# Questions at the interface: an antibody Fv against protein adenylyltransferase from Enterobacterales

Target, protein adenylyltransferase: MKRPILECHKALFGHIYDWAGEYRNHPVVVGDKERPTMEHNEVKKSLKACLRGCTKKELSKINSKAELVHKLTTLHAEIAWIHPFQDGNGRSIRLFLQIVATTMGYEFDMEKLDGDVRNKRAYHYAVRRAIHDSNRNLIALISRAIKEL

Starting binder, an antibody Fv with VH and VL each numbered sequentially along the chain shown: VH: QVQLLESGGKLVKPGGSLRLSCAASGFTFSSYDMIWIRQAPGKGLEWISYISSDGSTIIYADSLMGRFTISRDNAKNSLYLQMNSLRTEDTAVYYCARDDDGYLGYPYDEYGYSHWGQGTLVTVSS VL: DIVMTQSPLSLPVTPGEPASISCRSSQSLYEPGIPDFLEWYLQKPGQSPQLLIYLVSNRASGVPDRFSGSGSGTDFTLKISRVEAEDAGVYYCMQLFKNTQTFGGGTKVEIK

The two are predicted to dock like this:
């Protein structure tokens, strides 16, 4: 699969947005305090670097649930910071991680991350932490969301 | 500048129906979860309903599920509350609020119901 | 639903004096690895509510440092170190531990 995160976005949004499956070409800031995301000119190369850790060869080195959880957590935090799309970043990231987990023989229950408002708040907090200081909250949430098939 | 403006509140007889609107401006509406809250005259605040930014997750207060329906139209920057089978105890000022929640930003930035509309009064009386 | 009980219901305060408002939940808001989702709101006379405190102790934008929140589990406190006339209004706590969210009954702060 070439450029798997773009394919996830296209699959999710292809009949909604004419830009589905395309990287953003403009800066994005967050909230009223206008906190930055990655500079849009760095998005493509940063994703390529991030996804070199997800080749079949690299995934075959993972030998436990704990190792998979750490890989998924790292991928989530990195792609969330990159913020590759105009909209739909969260759903595209989660679908991509679900595909990786399934390839490794695990079920990924996305409802445990965003299936209700309480879980969603905890999950968003965990992602903010993983981007800026600590991934321990996100590790705990992802560990609870996946199980061996 | 973030603005939320509720409309549609009026006098309705018990058993009637009413649709409230909340018009949003000054921010990217489709990026934010939205909330309805009400306040009966002289009483406290009561959380009613939540809708996620894409509409995929909807939660209601237990006592109101089945009579009220929250919805949004992101193309029109609008949030709605359809109220059916109205009762006198539904008399209240109804507020919409923006939920400043998301996974970007610093861990303690932009959290909670930081922006509220001015409210619209619904009166249910014979 | 989780019942949020505030005390006192009414709190007359002399300007410059401290104030303290208690909020108690009917069940613990604690879960390991998850922050305590407890917020405080102020509704000034004739105004819409405004967020004061989120995640127990974090001040919202523009909220003066005389406001502080604390607590855990079932017991939470909002403190105002030196009350000013503009602090008059009704204070509400709110929990987001369950999917349905509930406000406390309110504490009316009156300036004497």
């Amino acid at each position: 699969m070439k450029r798997p995160i773009l394919e996830c976005h296209k699959a999710l949004f292809g009949h909604i947005y004419d830009w589905a499956g395309e990287y953003r070409n403009h800066p994005v800031v967050v909230g009223d305090k206008e906190r930055p995301t990655m500079e849009h000119n760095e998005v493509k190369k940063s994703l390529k670097a991030c996804l070199r850790g997800c080749t079949k060869k690299e995934l075959s080195k993972i030998n436990s649930k704990a190792e998979l959880v750490h890989k998924l957590t790292t991928l989530h935090a990195e792609i969330a910071w990159i913020h590759p799309f105009q909209d739909g970043n969260g759903r595209s990231i989660r679908l991509f991680l679900q595909i990786v987990a399934t390839t490794m023989g695990y079920e990924f229950d996305m409802e445990k991350l965003d299936g209700d408002v309480r879980n969603k708040r905890a999950y968003h907090y965990a992602v903010r932490r993983a981007i800026h200081d600590s991934n321990r909250n996100l590790i705990a949430l992802i560990s609870r969301a996946i199980k061996e098939l | 500048q973030v603005q939320l403006l509720e409309s549609g509140g009026k006098l309705v007889k018990p058993g009637g129906s009413l649709r409230l609107s909340c018009a949003a401006s000054g921010f990217t509406f489709s990026s934010y979860d939205m909330i309805w809250i009400r306040q009966a005259p002289g009483k406290g605040l009561e959380w009613i309903s939540y809708i996620s930014s894409d509409g995929s997750t909807i939660i209601y207060a237990d006592s109101l599920m089945g009579r009220f329906t929250i919805s949004r139209d992101n193309a029109k920057n609008s949030l709605y509350l359809q109220m059916n089978s109205l009762r006198t105890e539904d008399t209240a000022v109804y507020y919409c609020a923006r939920d400043d929640d998301g996974y970007l930003g610093y861990p303690y930035d932009e959290y909670g119901y930081s922006h509220w509309g001015q409210g619209t009064l619904v009166t249910v009386s014979s | 639903d989780i019942v949020m009980t505030q005390s006192p219901l009414s709190l007359p305060v002399t300007p410059g004096e401290p104030a303290s408002i208690s909020c108690r939940s009917s069940q613990s808001l604690y879960e390991p690895g998850i922050p305590d989702f407890l917020e405080w709101y102020l509704q000034k006379p004739g105004q819409s509510p405004q967020l004061l405190i989120y995640l127990v102790s974090n001040r919202a934008s523009g909220v003066p440092d005389r406001f502080s929140g604390s607590g855990s589990g079932t017991d939470f406190t909002l403190k105002i170190s030196r009350v000013e006339a503009e602090d008059a209004g009704v204070y509400y706590c709110m929990q987001l531990f369950k999917n349905t969210q509930t406000f406390g009954g309110g504490t009316k702060v009156e300036i004497k």

The structures and binding effects described here are all computed, not measured, and may be wrong.

## CDR-H3 and CDR-L1

What happens when the starting design takes three changes together: VH aspartate 101 to proline, VH glycine 105 to serine and VL phenylalanine 37 to leucine? This candidate comes out behind in the prediction, so the starting design remains the working design. Asp101 packs against the target's Arg121 and His124 and hydrogen-bonds to His124. Pro101 still reaches His124, partly through a backbone hydrogen bond, but leaves Arg121. Gly105 makes only slight contacts, and Ser105 has no steady one. VL Phe37 packs on the target's Arg121 and Ala122, whereas Leu37 packs on Arg118 instead. Losing an acidic side chain beside Arg121 may hurt, but the three changes cannot be separated.

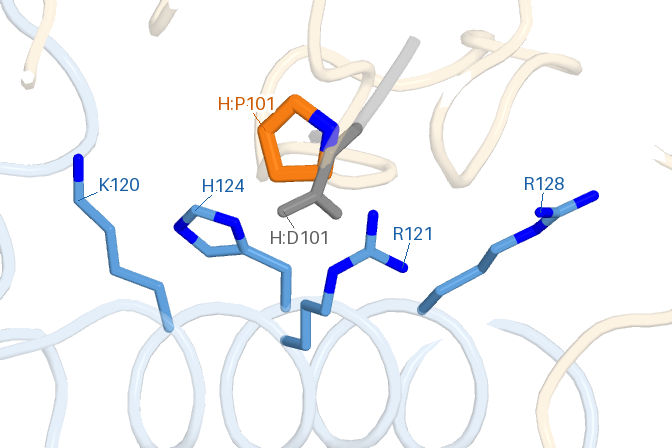
Close-up of VH aspartate 101 to proline, with the old side chain gray, the new one orange, and the target's Lys120, Arg121, His124 and Arg128 blue. Each close-up shows one of several predicted models, with close polar atoms joined by dashes; the text follows the consensus of the predictions, so the two can differ.

And if VH tyrosine 103 to phenylalanine, VH tyrosine 106 to serine and VL glycine 33 to phenylalanine are made together? Computed binding goes up, and all three are carried forward. Tyr103 hydrogen-bonds to the backbone of the target's Gly90 and packs on Gly90, His124 and Val127. Phe103 gives up that hydrogen bond but packs more widely, adding His76 and Tyr123. Tyr106 packs on the target's Arg35 and His132; Ser106 keeps Arg35 and gains a backbone hydrogen bond to Arg128. VL Gly33 has a backbone hydrogen bond to the target's Asn137, which Phe33 keeps while also packing on Arg136 and Ala140. The added aromatic contact probably helps, though the gain belongs to the set, not to any one change.

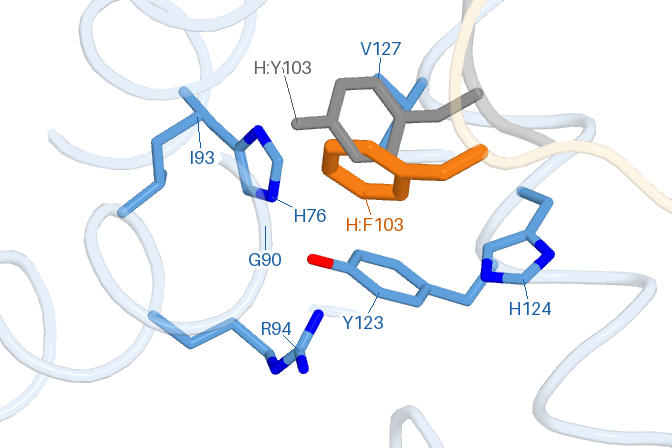
Close-up of VH tyrosine 103 to phenylalanine, with the target's His76, Gly90, Ile93, Arg94, Tyr123, His124 and Val127.

What does VL proline 32 to glutamate do on its own? It is a better predicted binder, and the change joins the working design. Yet Pro32 has a backbone hydrogen bond to the target's Arg144, and Glu32 shows no steady contact in its place. New backbone hydrogen bonds appear elsewhere: VH Gly105 to His132, VL Leu29 to Arg118, and VL Lys98 with Val117. The local contacts do not explain the gain; a negative charge in the neighborhood of basic residues such as Arg144 may help without touching them.

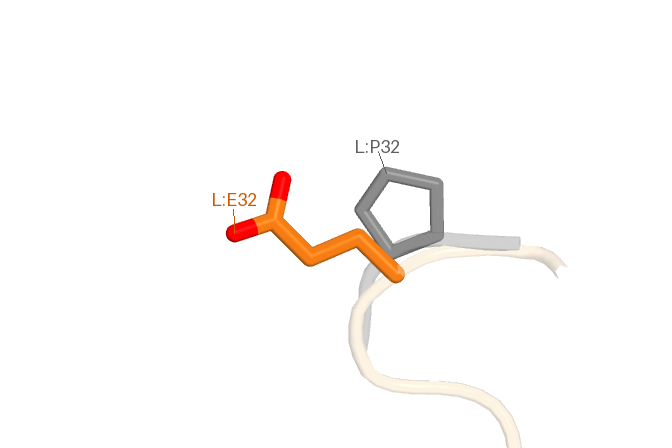
Close-up of VL proline 32 to glutamate, with no target residue close enough to be drawn.

## CDR-H3 and CDR-H1

Can the working design use a side chain at VH position 102, with glycine 102 to leucine? The change is predicted to strengthen binding, and it is kept. Gly102 offers only a backbone hydrogen bond to the target's Arg128. Leu102 retains it and adds packing on Val30, a match of two nonpolar side chains that plausibly accounts for some of the gain. Around it, VH Val2 now packs on the target's Asp32, Tyr32 on Gly31 and Phe103 on Asn89, while the salt bridge from VH Arg98 to Asp32 disappears.

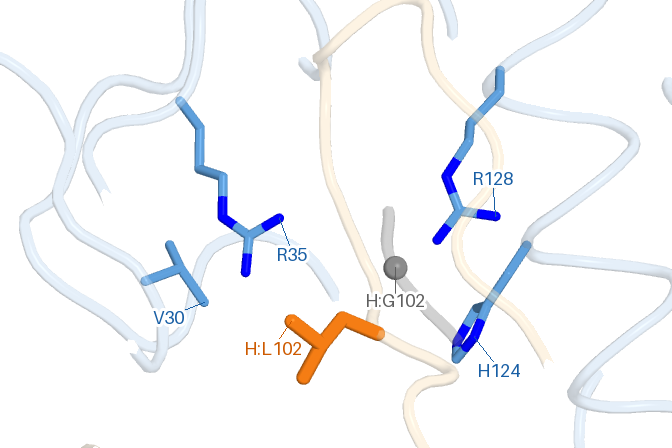
Close-up of VH glycine 102 to leucine, with the target's Val30, Arg35, His124 and Arg128.

Does VH tyrosine 32 to histidine matter? The prediction puts it about level, and the working design stays as it is. Tyr32 packs on the target's Gly31 and hydrogen-bonds to Arg35, while His32 has no steady contact. The salt bridge between VH Arg98 and the target's Asp32 returns, which may offset the loss.

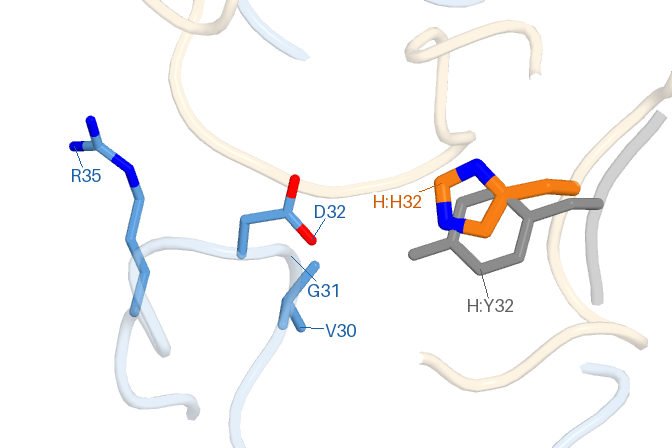
Close-up of VH tyrosine 32 to histidine, with the target's Val30, Gly31, Asp32 and Arg35.

## VL position 37 and its surroundings

What follows from combining VH threonine 28 to asparagine, VL phenylalanine 37 to lysine and VL lysine 98 to leucine? Computed binding goes down by a large margin, and none of the three is kept. Thr28 has only a slight contact with the target's Gly31, which Asn28 loses. Phe37 now packs on Arg118, Arg121 and Ala122, but Lys37 holds only Arg121. Lys98 pairs backbone to backbone with Val117 and Arg118, and Leu98 merely grazes Arg118. A positive lysine facing two arginines is a likely handicap, though its share of the drop is unknown.

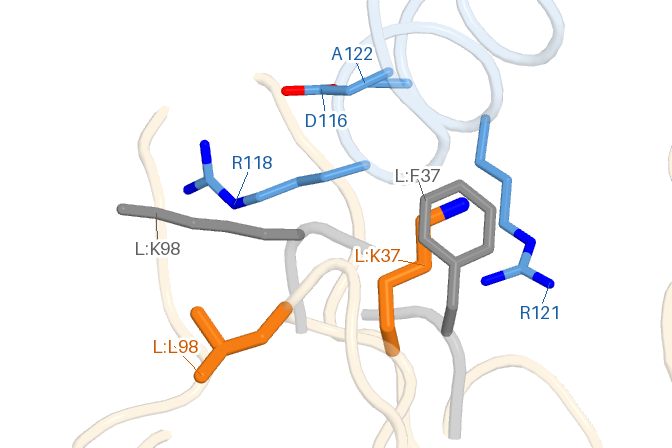
Close-up of VL phenylalanine 37 to lysine and VL lysine 98 to leucine, with the target's Asp116, Arg118, Arg121 and Ala122.

How does a candidate fare with VH phenylalanine 27 to tryptophan, VH tyrosine 108 to phenylalanine and VL phenylalanine 37 to leucine? It is a poorer predicted binder, so the working design is unchanged. Phe27 packs on the target's Asp32, but Trp27 makes only a faint contact with Gly31. Position 108 has no steady contact before or after. Leu37 keeps Arg118 and Arg121 but loses Ala122, perhaps because it is smaller than phenylalanine. Again, the changes share the result.

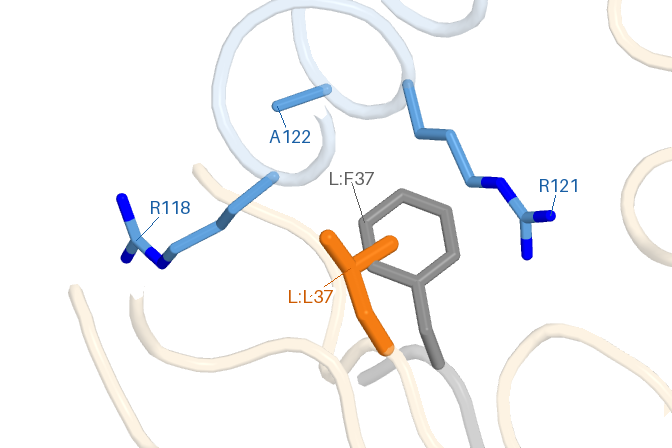
Close-up of VL phenylalanine 37 to leucine, with the target's Arg118, Arg121 and Ala122.

What if VL phenylalanine 37 to arginine is the only change? Alone, it is predicted to weaken binding, and it is dropped. The packing of Phe37 on Arg118, Arg121 and Ala122 shrinks to light contact with Arg118 and Ala122. Repulsion between like charges is a reasonable explanation. A regained salt bridge from VH Arg98 to the target's Asp32 does not make up the difference.

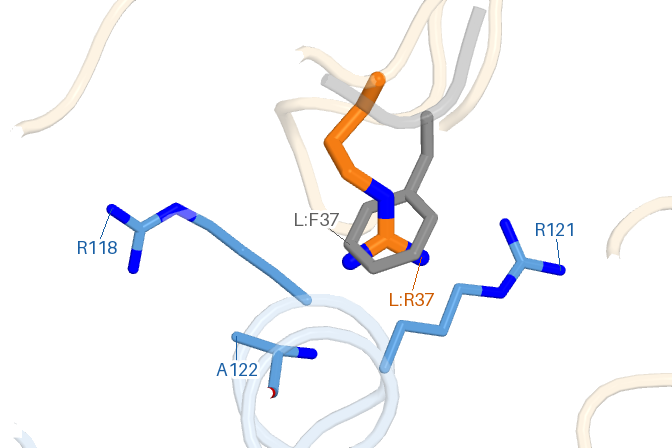
Close-up of VL phenylalanine 37 to arginine, with the target's Arg118, Arg121 and Ala122.

## VH position 101 and CDR-L2

Is a small polar residue enough at VH position 101, with aspartate 101 to serine? This candidate falls far behind in the prediction, and Asp101 stays. Ser101 hydrogen-bonds to the target's Arg121 but loses the packing and hydrogen bond that Asp101 has with His124. Leu102 also leaves Val30 and gives up its backbone hydrogen bond to Arg128. Serine carries no negative charge to set against Arg121, which may be a large part of the cost.

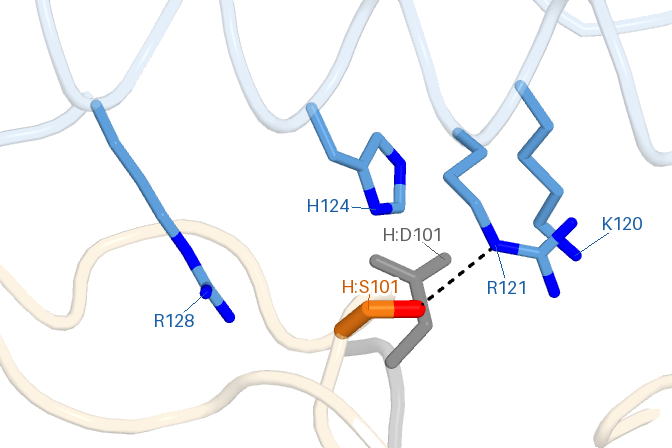
Close-up of VH aspartate 101 to serine, with the target's Lys120, Arg121, His124 and Arg128.

Would a larger side chain help in CDR-L2, through VL leucine 55 to phenylalanine? It comes out behind in the prediction, leaving Leu55 in place. Both residues pack on the target's Tyr125, so the direct contact does not explain the result. Elsewhere, VL Lys98 loses its backbone pairing with Val117 and Arg118, and Leu29 its backbone hydrogen bond to Arg118; the extra bulk may be disturbing them.

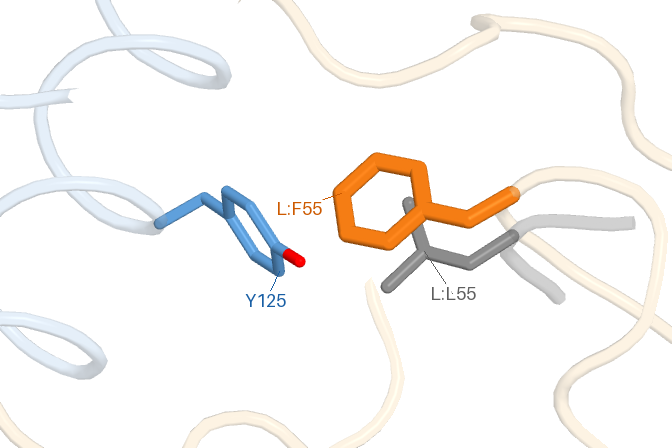
Close-up of VL leucine 55 to phenylalanine, with the target's Tyr125.

## Further along CDR-H3

What does VH glutamate 110 to tyrosine bring? Computed binding is essentially unchanged, and the working design keeps Glu110. That residue has no steady contact, whereas Tyr110 packs on the target's Arg128. Why the added contact brings no gain is not clear from the model.

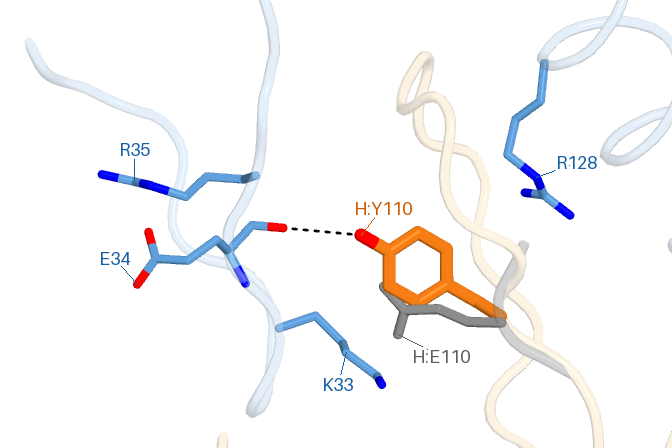
Close-up of VH glutamate 110 to tyrosine, with the target's Lys33, Glu34, Arg35 and Arg128.

Can VH position 104 take a charge, with leucine 104 to glutamate? The candidate roughly ties with the working design and does not replace it. Leu104 packs on the target's Arg35. Glu104 instead forms a salt bridge with Arg94, hydrogen-bonds to the backbone of Gly90 and packs on Gly88 and Gly90. Meanwhile VH Asp101 loses its packing on Arg121, Phe103 on Asn89 and Pro107 on His132, so gains and losses may cancel.

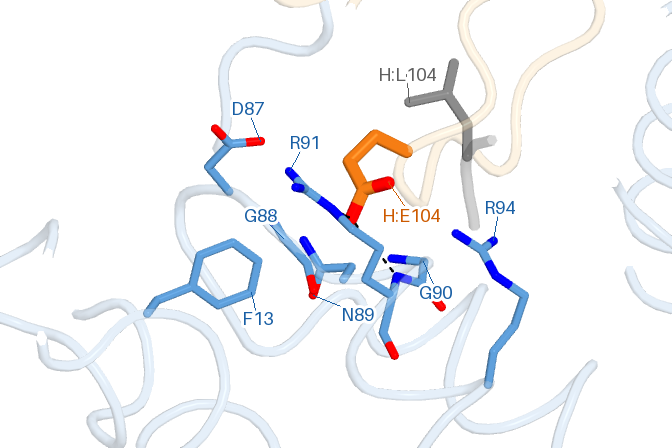
Close-up of VH leucine 104 to glutamate, the old binder laid onto the new pose, with the target's Phe13, Asp87, Gly88, Asn89, Gly90, Arg91 and Arg94.

And VH serine 106 to proline? Predicted binding holds about steady, so Ser106 remains. It only lightly touches the target's Arg35, Pro36 and Arg128, while Pro106 makes a backbone hydrogen bond to Arg128. Elsewhere, VH Arg98 regains its salt bridge with Asp32, but Tyr50 loses its hydrogen bond to Lys120, a mixed exchange that fits a level result.

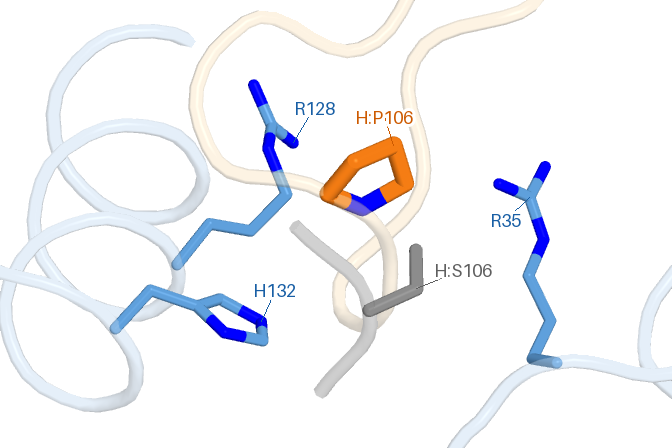
Close-up of VH serine 106 to proline, the old binder laid onto the new pose, with the target's Arg35, Arg128 and His132.

What if VH aspartate 101 to tryptophan, VH leucine 104 to arginine and VH tyrosine 108 to aspartate arrive together? Computed binding goes down, and the working design stands. Trp101 packs on the target's Arg121 and Tyr125 and makes a backbone hydrogen bond to His124. Arg104 packs on Val30 and His83 and hydrogen-bonds to the backbone of Ala80 and Trp81. Asp108 gains a backbone hydrogen bond to Lys33. Despite these new contacts, VH Tyr50 loses its hydrogen bond to Lys120. The missing negative charge at 101 may again matter, but the changes are not separated.

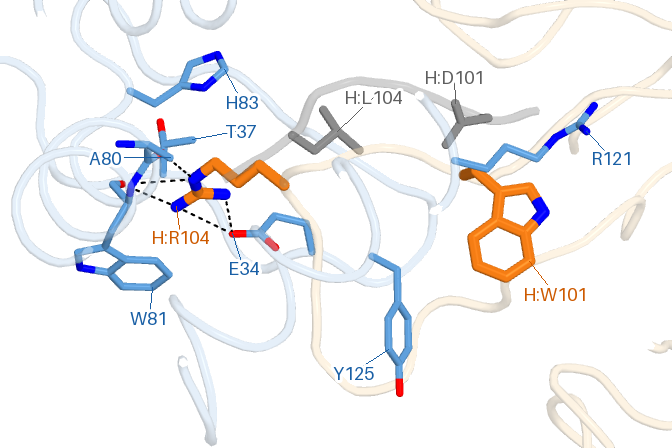
Close-up of VH leucine 104 to arginine and VH aspartate 101 to tryptophan, with the target's Glu34, Thr37, Ala80, Trp81, His83, Arg121 and Tyr125.

## What this target wants from a binder

The best design overall is the one completed by VH glycine 102 to leucine. It also carries VH Phe103 and Ser106 and VL Glu32 and Phe33, and it is predicted to bind far better than the start.

Final design: VH: QVQLLESGGKLVKPGGSLRLSCAASGFTFSSYDMIWIRQAPGKGLEWISYISSDGSTIIYADSLMGRFTISRDNAKNSLYLQMNSLRTEDTAVYYCARDDDLFLGSPYDEYGYSHWGQGTLVTVSS VL: DIVMTQSPLSLPVTPGEPASISCRSSQSLYEEFIPDFLEWYLQKPGQSPQLLIYLVSNRASGVPDRFSGSGSGTDFTLKISRVEAEDAGVYYCMQLFKNTQTFGGGTKVEIK

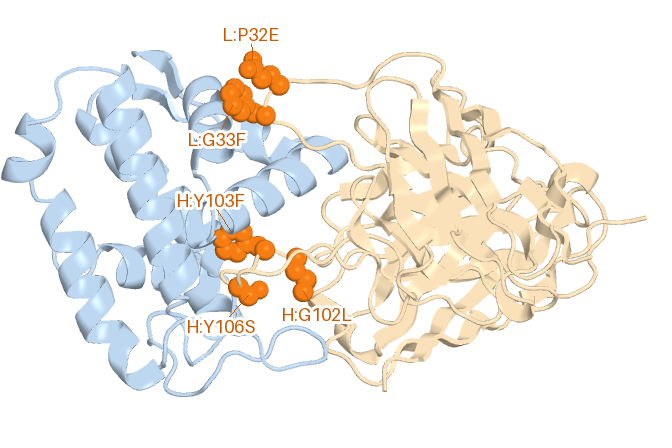
The whole final complex, with the target pale blue, the binder pale orange, and the side chains that differ from the start shown as orange spheres.

The predictions favor acidic side chains against this target's basic surface. The clearest case is VH Asp101, beside Arg121 and His124: serine alone is costly there, and proline and tryptophan also sit in weaker combinations. VH Asp33 and Asp99 and VL Glu31 and Glu39 form salt bridges with Lys120, Arg118, Arg121 or Arg144, but were never varied. VL Glu32 is predicted to help, for reasons the contacts leave open.

Between those charges, the predictions favor nonpolar side chains. VL position 37 is best left as phenylalanine: arginine alone is worse, and the candidates with leucine or lysine also lose, though in company. VH Leu102 suits Val30, and VL Leu55 is preferred to phenylalanine against Tyr125. VH Phe103 and VL Phe33 look favorable, but they were tested only together with Ser106.

VH positions 32, 106 and 110 tolerate the single changes tried, as does 104 with glutamate. What to avoid is positive charge facing Arg118 and Arg121, loss of the acid at VH 101, and the assumption that a new contact must raise the predicted binding.